A nanobody against 4-hydroxy-tetrahydrodipicolinate reductase, swap by swap

The target is 4-hydroxy-tetrahydrodipicolinate reductase from Eubacteriales, an enzyme of the bacterial pathway that makes lysine. The sequence used here may be one domain of it.

Target sequence: MSNLIKINVVGCTGKLGIMIIKTILNKKDVELIDAIGRKGNQYIGQDISVIIGGQNRGIIISDSILDAKECDVFIDCTNAENFIANNIEQYKKKKKPLVIATTGFDNNSLEQIKKLSVEMPVLQSGNFSIALHDFIETLKFAVKRISVDTDVQIIEFHHNQKKDAPSGTAKMIQDALIQNNMRLNYDNVKICSVRGGNIFGEHQVIFANCKDEVTEYKHQVSSREAFSNGAVDVAKWLSNQQNGAYNMDDFCGRYS

The binder is a nanobody, a single antibody domain that usually grips its target through three loops, CDR1 to CDR3. Residues are numbered straight along each chain, not by an antibody scheme.

Starting binder sequence: EVQLVESGGGLVQPGGSLRLSCAASGFRVGNFYMSWVRQAPGKGLEWVSYIEAGSDTTNYADSVKGRFTISRDNSKNTLYLQMNSLRAEDTASYYCARYERWDPWRQVWGQGTLVTVSS

Backbone model:
Amino acid sequence: MSNLIKINVVGCTGKLGIMIIKTILNKKDVELIDAIGRKGNQYIGQDISVIIGGQNRGIIISDSILDAKECDVFIDCTNAENFIANNIEQYKKKKKPLVIATTGFDNNSLEQIKKLSVEMPVLQSGNFSIALHDFIETLKFAVKRISVDTDVQIIEFHHNQKKDAPSGTAKMIQDALIQNNMRLNYDNVKICSVRGGNIFGEHQVIFANCKDEVTEYKHQVSSREAFSNGAVDVAKWLSNQQNGAYNMDDFCGRYS
Amino acid sequence: EVQLVESGGGLVQPGGSLRLSCAASGFRVGNFYMSWVRQAPGKGLEWVSYIEAGSDTTNYADSVKGRFTISRDNSKNTLYLQMNSLRAEDTASYYCARYERWDPWRQVWGQGTLVTVSS
């Protein structure tokens, strides 16, 4: 009854924020306490039912982190500019565990976020797919074992509305491959980007040797639920951690 | 296994030049974001410059733009900082750091090399 992990969501009107709220509401071991949107958002003062559907839940969308009800952990899914300009000072005063699902921070901004970790557990990630992080660890191991005649290539597939290419995930995979085999570099590991229809997200890594063998590794995401499930699982874990800066590898290694 | 060793510091007069070196072992400098960070006596850490993984793209703190140049030599696995037009406020311990783009909390640092700029 009183042992639920209490979560506040900041950035509640964005696509990821809505998915995180829906995920929290469907889980038995976490509880949504407050939902925070940016100042001037049309939904401020309304029940969260206006963004997620269904009956009123008694959770009124507000525009202040400082005035938010007591929680065990915050999940912030806003943007880098707003996070640094507005949110970070409020988190300094709240001193609660903080999951940051926001990307695009420059080095100075990351140092400010690291300073928060002196007073609270902090985890920042651009991708909360737990299986992706496990996939990358598998690739780091596999790439160390390839023969010198093995070509390594990456193919990634996304929908036709995606503006960036290669994807951030594909670049993360590329880095993992080249950093774990001394023969590899940015010139000999290329990324091929495919854009079509409603493809949600897929990454393939191809090891092709000169002895007619091809080995493929594939990770696919079929919906944003992978990210929202991961973010909530990370929030539960982070709420019990000592102060410090954490990454997804720390979370994924929790069973070791 | 992974190590960074800085060298090339010393005493120099205002307006002078120095080139710092950072010898890396256990990884290729071309495959990581590499940076120089400095700490003046009694002060906090200040980012000086970085060079991106896999390219020659560089960035500099405003305080050093036009005077300092970061570079690397992949064949020697070494990072450099060419410091020109040195000023007294450049006096600091200079550290070479390896960045992981997707894990900014896990930096690897050298022991540093002292640069003193005085008449």

The site on the target combines helices, strands and loops. One helical stretch runs from Asn107 to Lys114 and another from Gly168 to Gln179. Strand residues Val122 to Gln124, Ala245 and Tyr246 lie between them in a largely greasy patch, and a loop from Met182 to Tyr186 borders one side. Acidic residues Glu111, Asp175 and Asp249 are spread across the surface. In the starting model, the binder's CDR3 covers the helices and the greasy patch, with Trp105 at its center, while CDR1 reaches the loop. Every structure and every outcome below is computed, not measured, and any of these predictions may be mistaken.

The first candidate swaps Trp102 to Phe, in CDR3. Checked in silico, it looks like a binder upgrade. The parent's Trp102 lies against the target's Lys171, Met172 and Asp175, and also hydrogen-bonds to Asp175. Phe102 keeps all three neighbors but gives up the hydrogen bond, and the binder's Trp105 loses its contact with Tyr246. The contacts therefore don't explain the gain; they show only that an aromatic ring can hold this spot without the hydrogen bond. Phe102 joins the parent sequence.

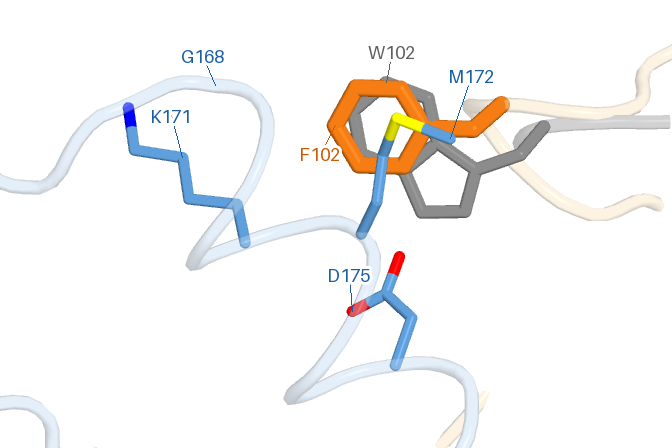
Trp102 to Phe, with the old side chain gray, the new one orange and the target's Lys171, Met172 and Asp175 blue. Only one of the repeated predictions is pictured each time, with dashes for its possible hydrogen bonds; a bond that most other predictions lack is treated as absent in the text.

The next candidate takes the same position from Phe102 to Met. Scored in the model, the verdict is a large loss. Phe102 touches Lys171, Met172 and Asp175; Met102 keeps only Met172 and picks up Ile136. Both side chains are greasy, so the likely difference is the aromatic ring, which seems to suit the mixed surface of Lys171 and Asp175 better than a flexible chain does. The parent sequence keeps Phe102.

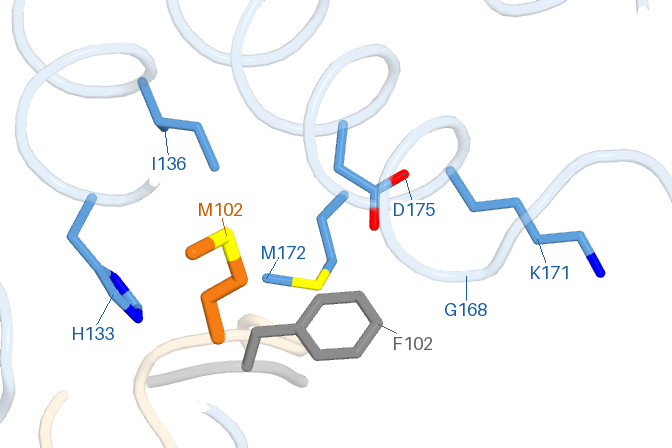
Phe102 to Met, beside the target's Ile136, Lys171, Met172 and Asp175.

Now three swaps come together: Asn31 to Trp in CDR1, and Pro104 to Tyr and Arg106 to Asn in CDR3. With them, the overall complex seems much more loosely bound, by prediction. The side chain of Asn31 hydrogen-bonds to the target's backbone at Ile178 and Leu184; Trp31 loses both bonds, though its own backbone still bonds to Gln179. Tyr104 gains contacts with Asn107 and Glu111, including a hydrogen bond to Glu111. Asn106 gives up Arg106's salt bridge with Asp250 and its hydrogen bond to Asn247. The lost polar contacts may outweigh what Tyr104 gains, but the three swaps can't be separated. None is carried forward.

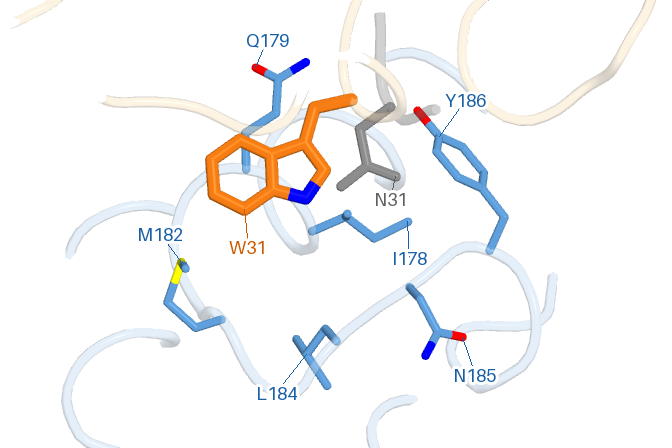
Asn31 to Trp, near the target's Ile178, Gln179, Met182 and Leu184.

The following candidate combines Phe32 to Trp in CDR1 with Tyr99 to Phe and Asp103 to Asn in CDR3. Checked in silico, the set looks like a binder upgrade. Trp32 rests on Gln179, just as Phe32 does. Phe99 lacks the hydrogen bond that Tyr99 makes to Asn107. Asp103 sits near the target's Asp249, negative beside negative; Asn103 is neutral and hydrogen-bonds to Asp249 instead. Easing that repulsion may help, though the credit belongs to the set. Elsewhere, Asn31 loses its bond to the backbone of Ile178, Trp105 regains Tyr246, and the binder's Glu100 now comes close to Asp249. All three swaps enter the parent sequence.

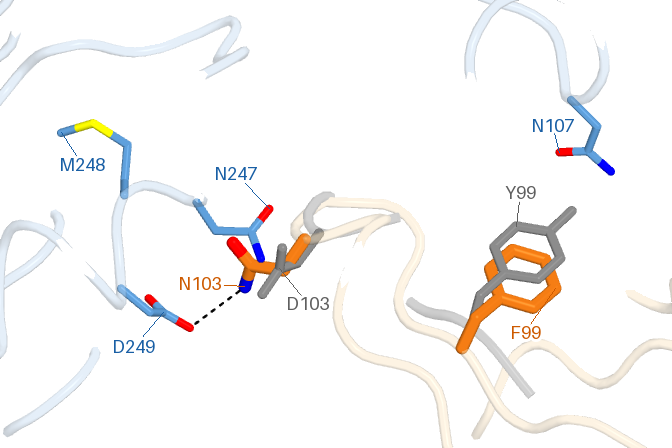
Asp103 to Asn and Tyr99 to Phe, with the target's Asn107, Asn247 and Asp249.

Three more CDR3 swaps arrive together: Glu100 to Gly, Arg106 to Ser and Gln107 to Glu. Scored as a set, the predicted verdict is a gain. Gly100 removes the negative charge facing Asp249, which is a plausible benefit. Ser106 gives up Arg106's salt bridge with that same Asp249 and only grazes Asn247, while residue 107 has no steady contact either way. New contacts appear in the binder's framework, outside the loops: Leu45 rests on the target's Glu111, and Trp47 hydrogen-bonds to Glu111 through its side chain and to Asn108 through its backbone. No single swap can claim the result. All three are carried forward.

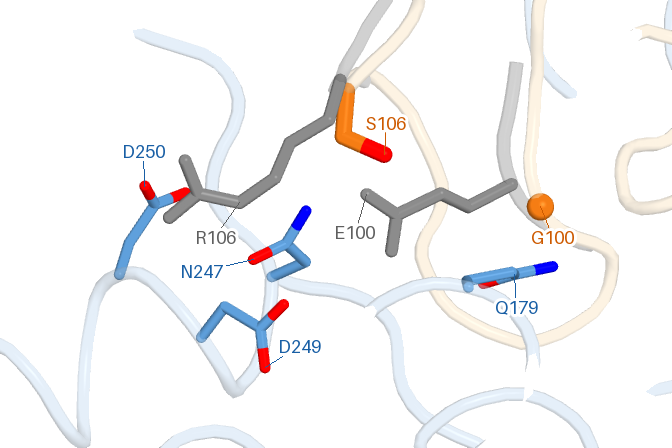
Arg106 to Ser and Glu100 to Gly, near the target's Asn247 and Asp249.

The next candidate swaps Ala53 to Phe, in CDR2. With it, the overall complex seems far more loosely bound in the model. Ala53 is a small residue resting on the target's Tyr186. Phe53 still touches Tyr186 and adds Asp175, and Asn31 even recovers its bond to the backbone of Ile178. The contact list thus grows while the prediction worsens, so contacts don't explain the loss. One possibility is that a large ring is too bulky for this spot. The parent sequence keeps Ala53.

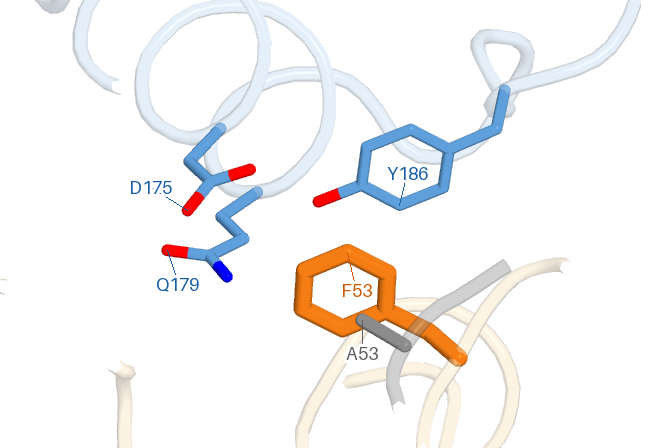
Ala53 to Phe, beside the target's Asp175 and Tyr186.

Another candidate brings Gly54 to Phe in CDR2, with Arg101 to Pro and Asn103 to Arg in CDR3. Checked in silico, it looks like a severe binder downgrade. In the parent, Arg101 lies along Lys171 and forms a salt bridge with Asp175, while Gly54 and Asn103 make only light contact with the target. The variant's placement on the target can't be trusted, so its new contacts can't be read. Pro101 can't carry the positive charge that pairs with Asp175, which may contribute, but the swaps aren't separated. None is kept.

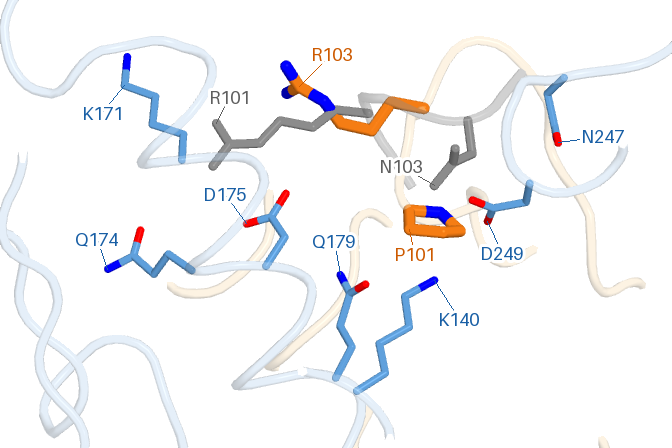
Arg101 to Pro and Asn103 to Arg, laid onto the parent's pose near the target's Lys171, Asp175 and Asp249.

A single swap follows in CDR1, Phe27 to Val. Scored in the model, the verdict is a loss, of moderate size. Phe27 sits at the edge of the interface, brushing Met182, and Val27 does the same. The contacts give no reason for the drop. Val is smaller and not aromatic, so Phe27 may matter more for supporting its own loop than for touching the target. Phe27 stays in the parent sequence.

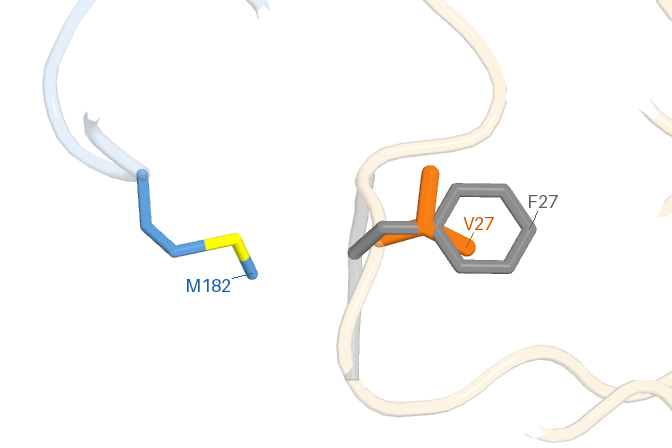
Phe27 to Val, near the target's Met182.

The next candidate joins Phe27 to Tyr and Arg28 to Glu in CDR1 with Ser106 to Gly in CDR3. With these swaps, the overall complex seems much more loosely bound, by prediction. In the parent, Arg28 lies against Met182, while Phe27 and Ser106 touch the target only lightly. The variant has no dependable predicted placement, so nothing can be said about its contacts. Glu28 reverses the charge at its position, a drastic change, but the blame can't be assigned. The parent sequence is unchanged.

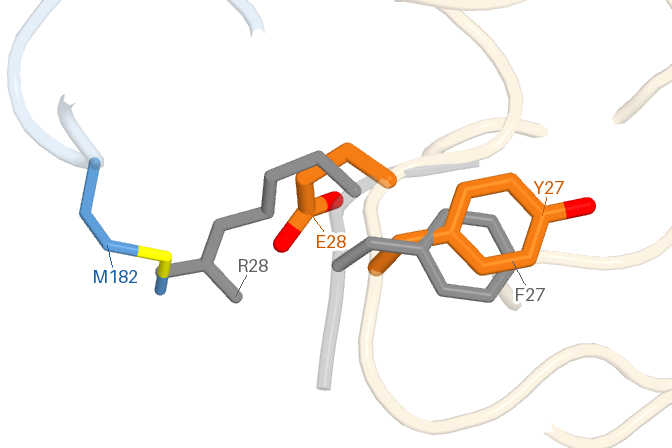
Arg28 to Glu and Phe27 to Tyr, near the target's Met182.

Next, Phe99 becomes Leu, alone, in CDR3. Checked in silico, it looks like a large binder downgrade. Phe99 rests on the target's Asn107, whereas Leu99 makes only passing contact. The framework contacts go too: Leu45 leaves Glu111, and Trp47 loses its hydrogen bonds to Asn108 and Glu111. Leu is greasy but has no ring, so an aromatic side chain seems to be what holds this side of the interface together. Phe99 stays.

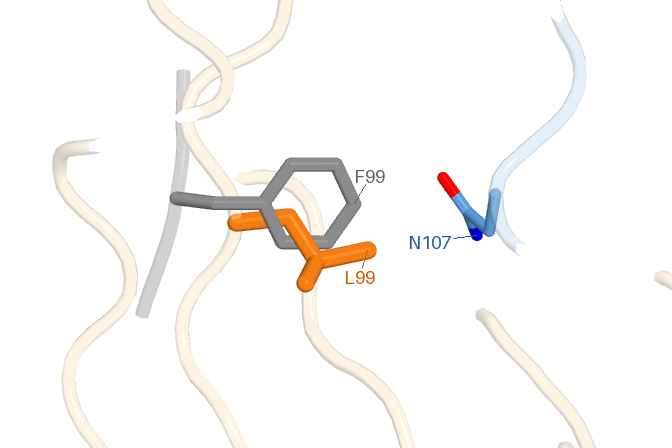
Phe99 to Leu, beside the target's Asn107.

The next candidate combines Asn31 to Phe in CDR1 with Phe99 to Ser and Arg101 to Tyr in CDR3. Scored as a set, the predicted verdict is a heavy loss. It replaces three contact residues at once: Asn31, which bonds to the backbone of Leu184; Phe99, on Asn107; and Arg101, paired with Asp175. The model offers no reliable pose for the variant. Losing polarity at 31, the ring at 99 and the charge at 101 could each hurt, but their shares are unknown. None is carried forward.

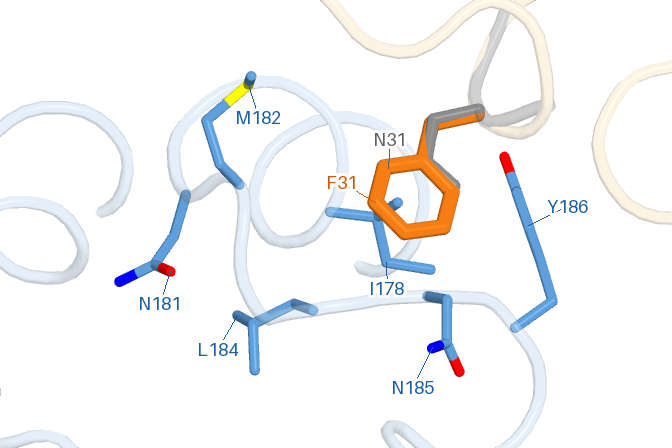
Asn31 to Phe, laid onto the parent's pose near the target's Ile178, Met182 and Leu184.

Another set spans all three loops: Phe27 to His, Tyr50 to Asp and Pro104 to Leu. With it, the overall complex seems far more loosely bound in the model. His27 still only brushes Met182, and Asp50 loses Tyr50's light touch on Asn107. Leu104 keeps Leu110, Gln124 and the backbone hydrogen bond to Asn247, but no longer rests on Asn247. Glu107 gains a salt bridge with Lys114, yet Leu45 and Trp47 lose contacts with Glu111, Asn107 and Asn108. That framework loss may matter most, though its cause within the set is unclear. The parent sequence stands.

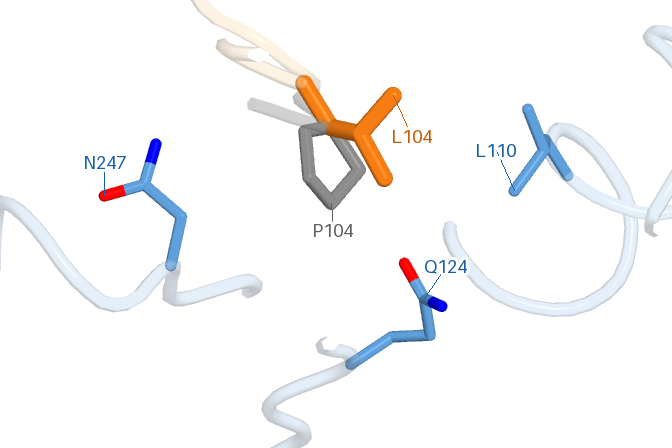
Pro104 to Leu, with the target's Leu110, Gln124 and Asn247.

Arg101 is then swapped to Lys, alone. Checked in silico, it looks like a wash. Arg101 lies along Lys171 and forms a salt bridge with Asp175; Lys101 only skims Asp175. Losing those contacts costs little in the prediction, perhaps because Lys keeps the positive charge near an acidic residue. With no clear gain, the parent sequence keeps Arg101.

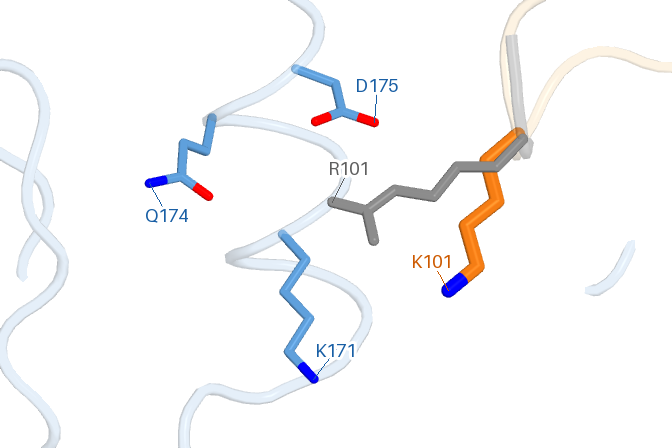
Arg101 to Lys, near the target's Lys171 and Asp175.

The next candidate combines Gly54 to Ser in CDR2 with Arg101 to His and Ser106 to Asn in CDR3. Scored as a set, the predicted verdict is a large loss. Gly54 and Ser106 are light contacts in the parent, while Arg101 is the one paired with Asp175. His is less reliably charged than Arg, which may weaken that pairing, but the variant's pose is too uncertain to check and the swaps aren't separated. None is kept.

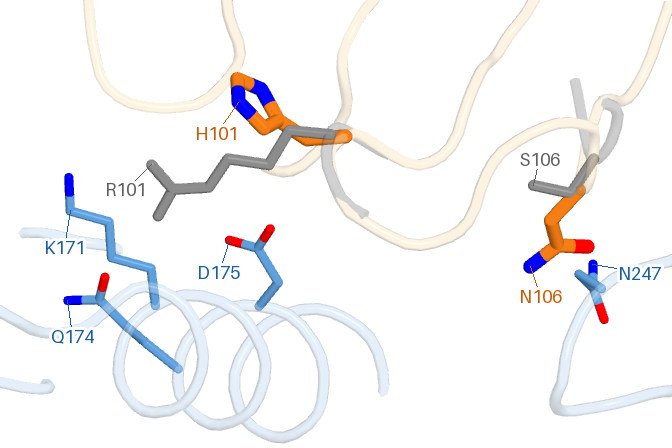
Arg101 to His and Ser106 to Asn, near the target's Lys171, Asp175 and Asn247.

The overall best is therefore the candidate that added Gly100, Ser106 and Glu107 to a parent already carrying Trp32, Phe99, Phe102 and Asn103. It is predicted to be far better than the starting binder, and its modelled interface is a confident one.

Final binder sequence: EVQLVESGGGLVQPGGSLRLSCAASGFRVGNWYMSWVRQAPGKGLEWVSYIEAGSDTTNYADSVKGRFTISRDNSKNTLYLQMNSLRAEDTASYYCARFGRFNPWSEVWGQGTLVTVSS

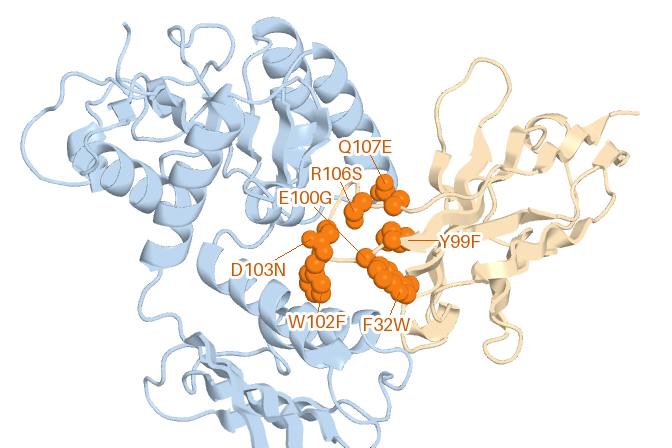
The whole final complex, with the target pale blue, the binder pale orange, and the side chains that differ from the start shown as orange spheres.

What does this target want from a binder? The predictions favor a broad aromatic and greasy center with well-placed polar contacts around it. Trp105, never swapped here, fills the patch formed by Leu110, Ile113, Val122, Leu123, Ala245 and Tyr246. Position 102 favors an aromatic side chain, with Phe ahead of Trp and well ahead of Met. Position 99 also favors a ring: Leu alone does much worse, and Phe keeps company with the framework contacts of Leu45 and Trp47 on the helix from Asn107 to Glu111. At 101, a positive charge facing Asp175 looks sufficient, since Lys does about as well as Arg; Pro, Tyr and His appear only in sets that fail in prediction. Near Asp249, it seems wise to avoid negative charge, though the swaps that removed it at 103 and 100 came with others. Position 53 favors small Ala over bulky Phe. At 27, Phe is favored over Val despite its slight contact. Asn31 and Pro104 are best left alone, more tentatively, because their replacements were tried only in company.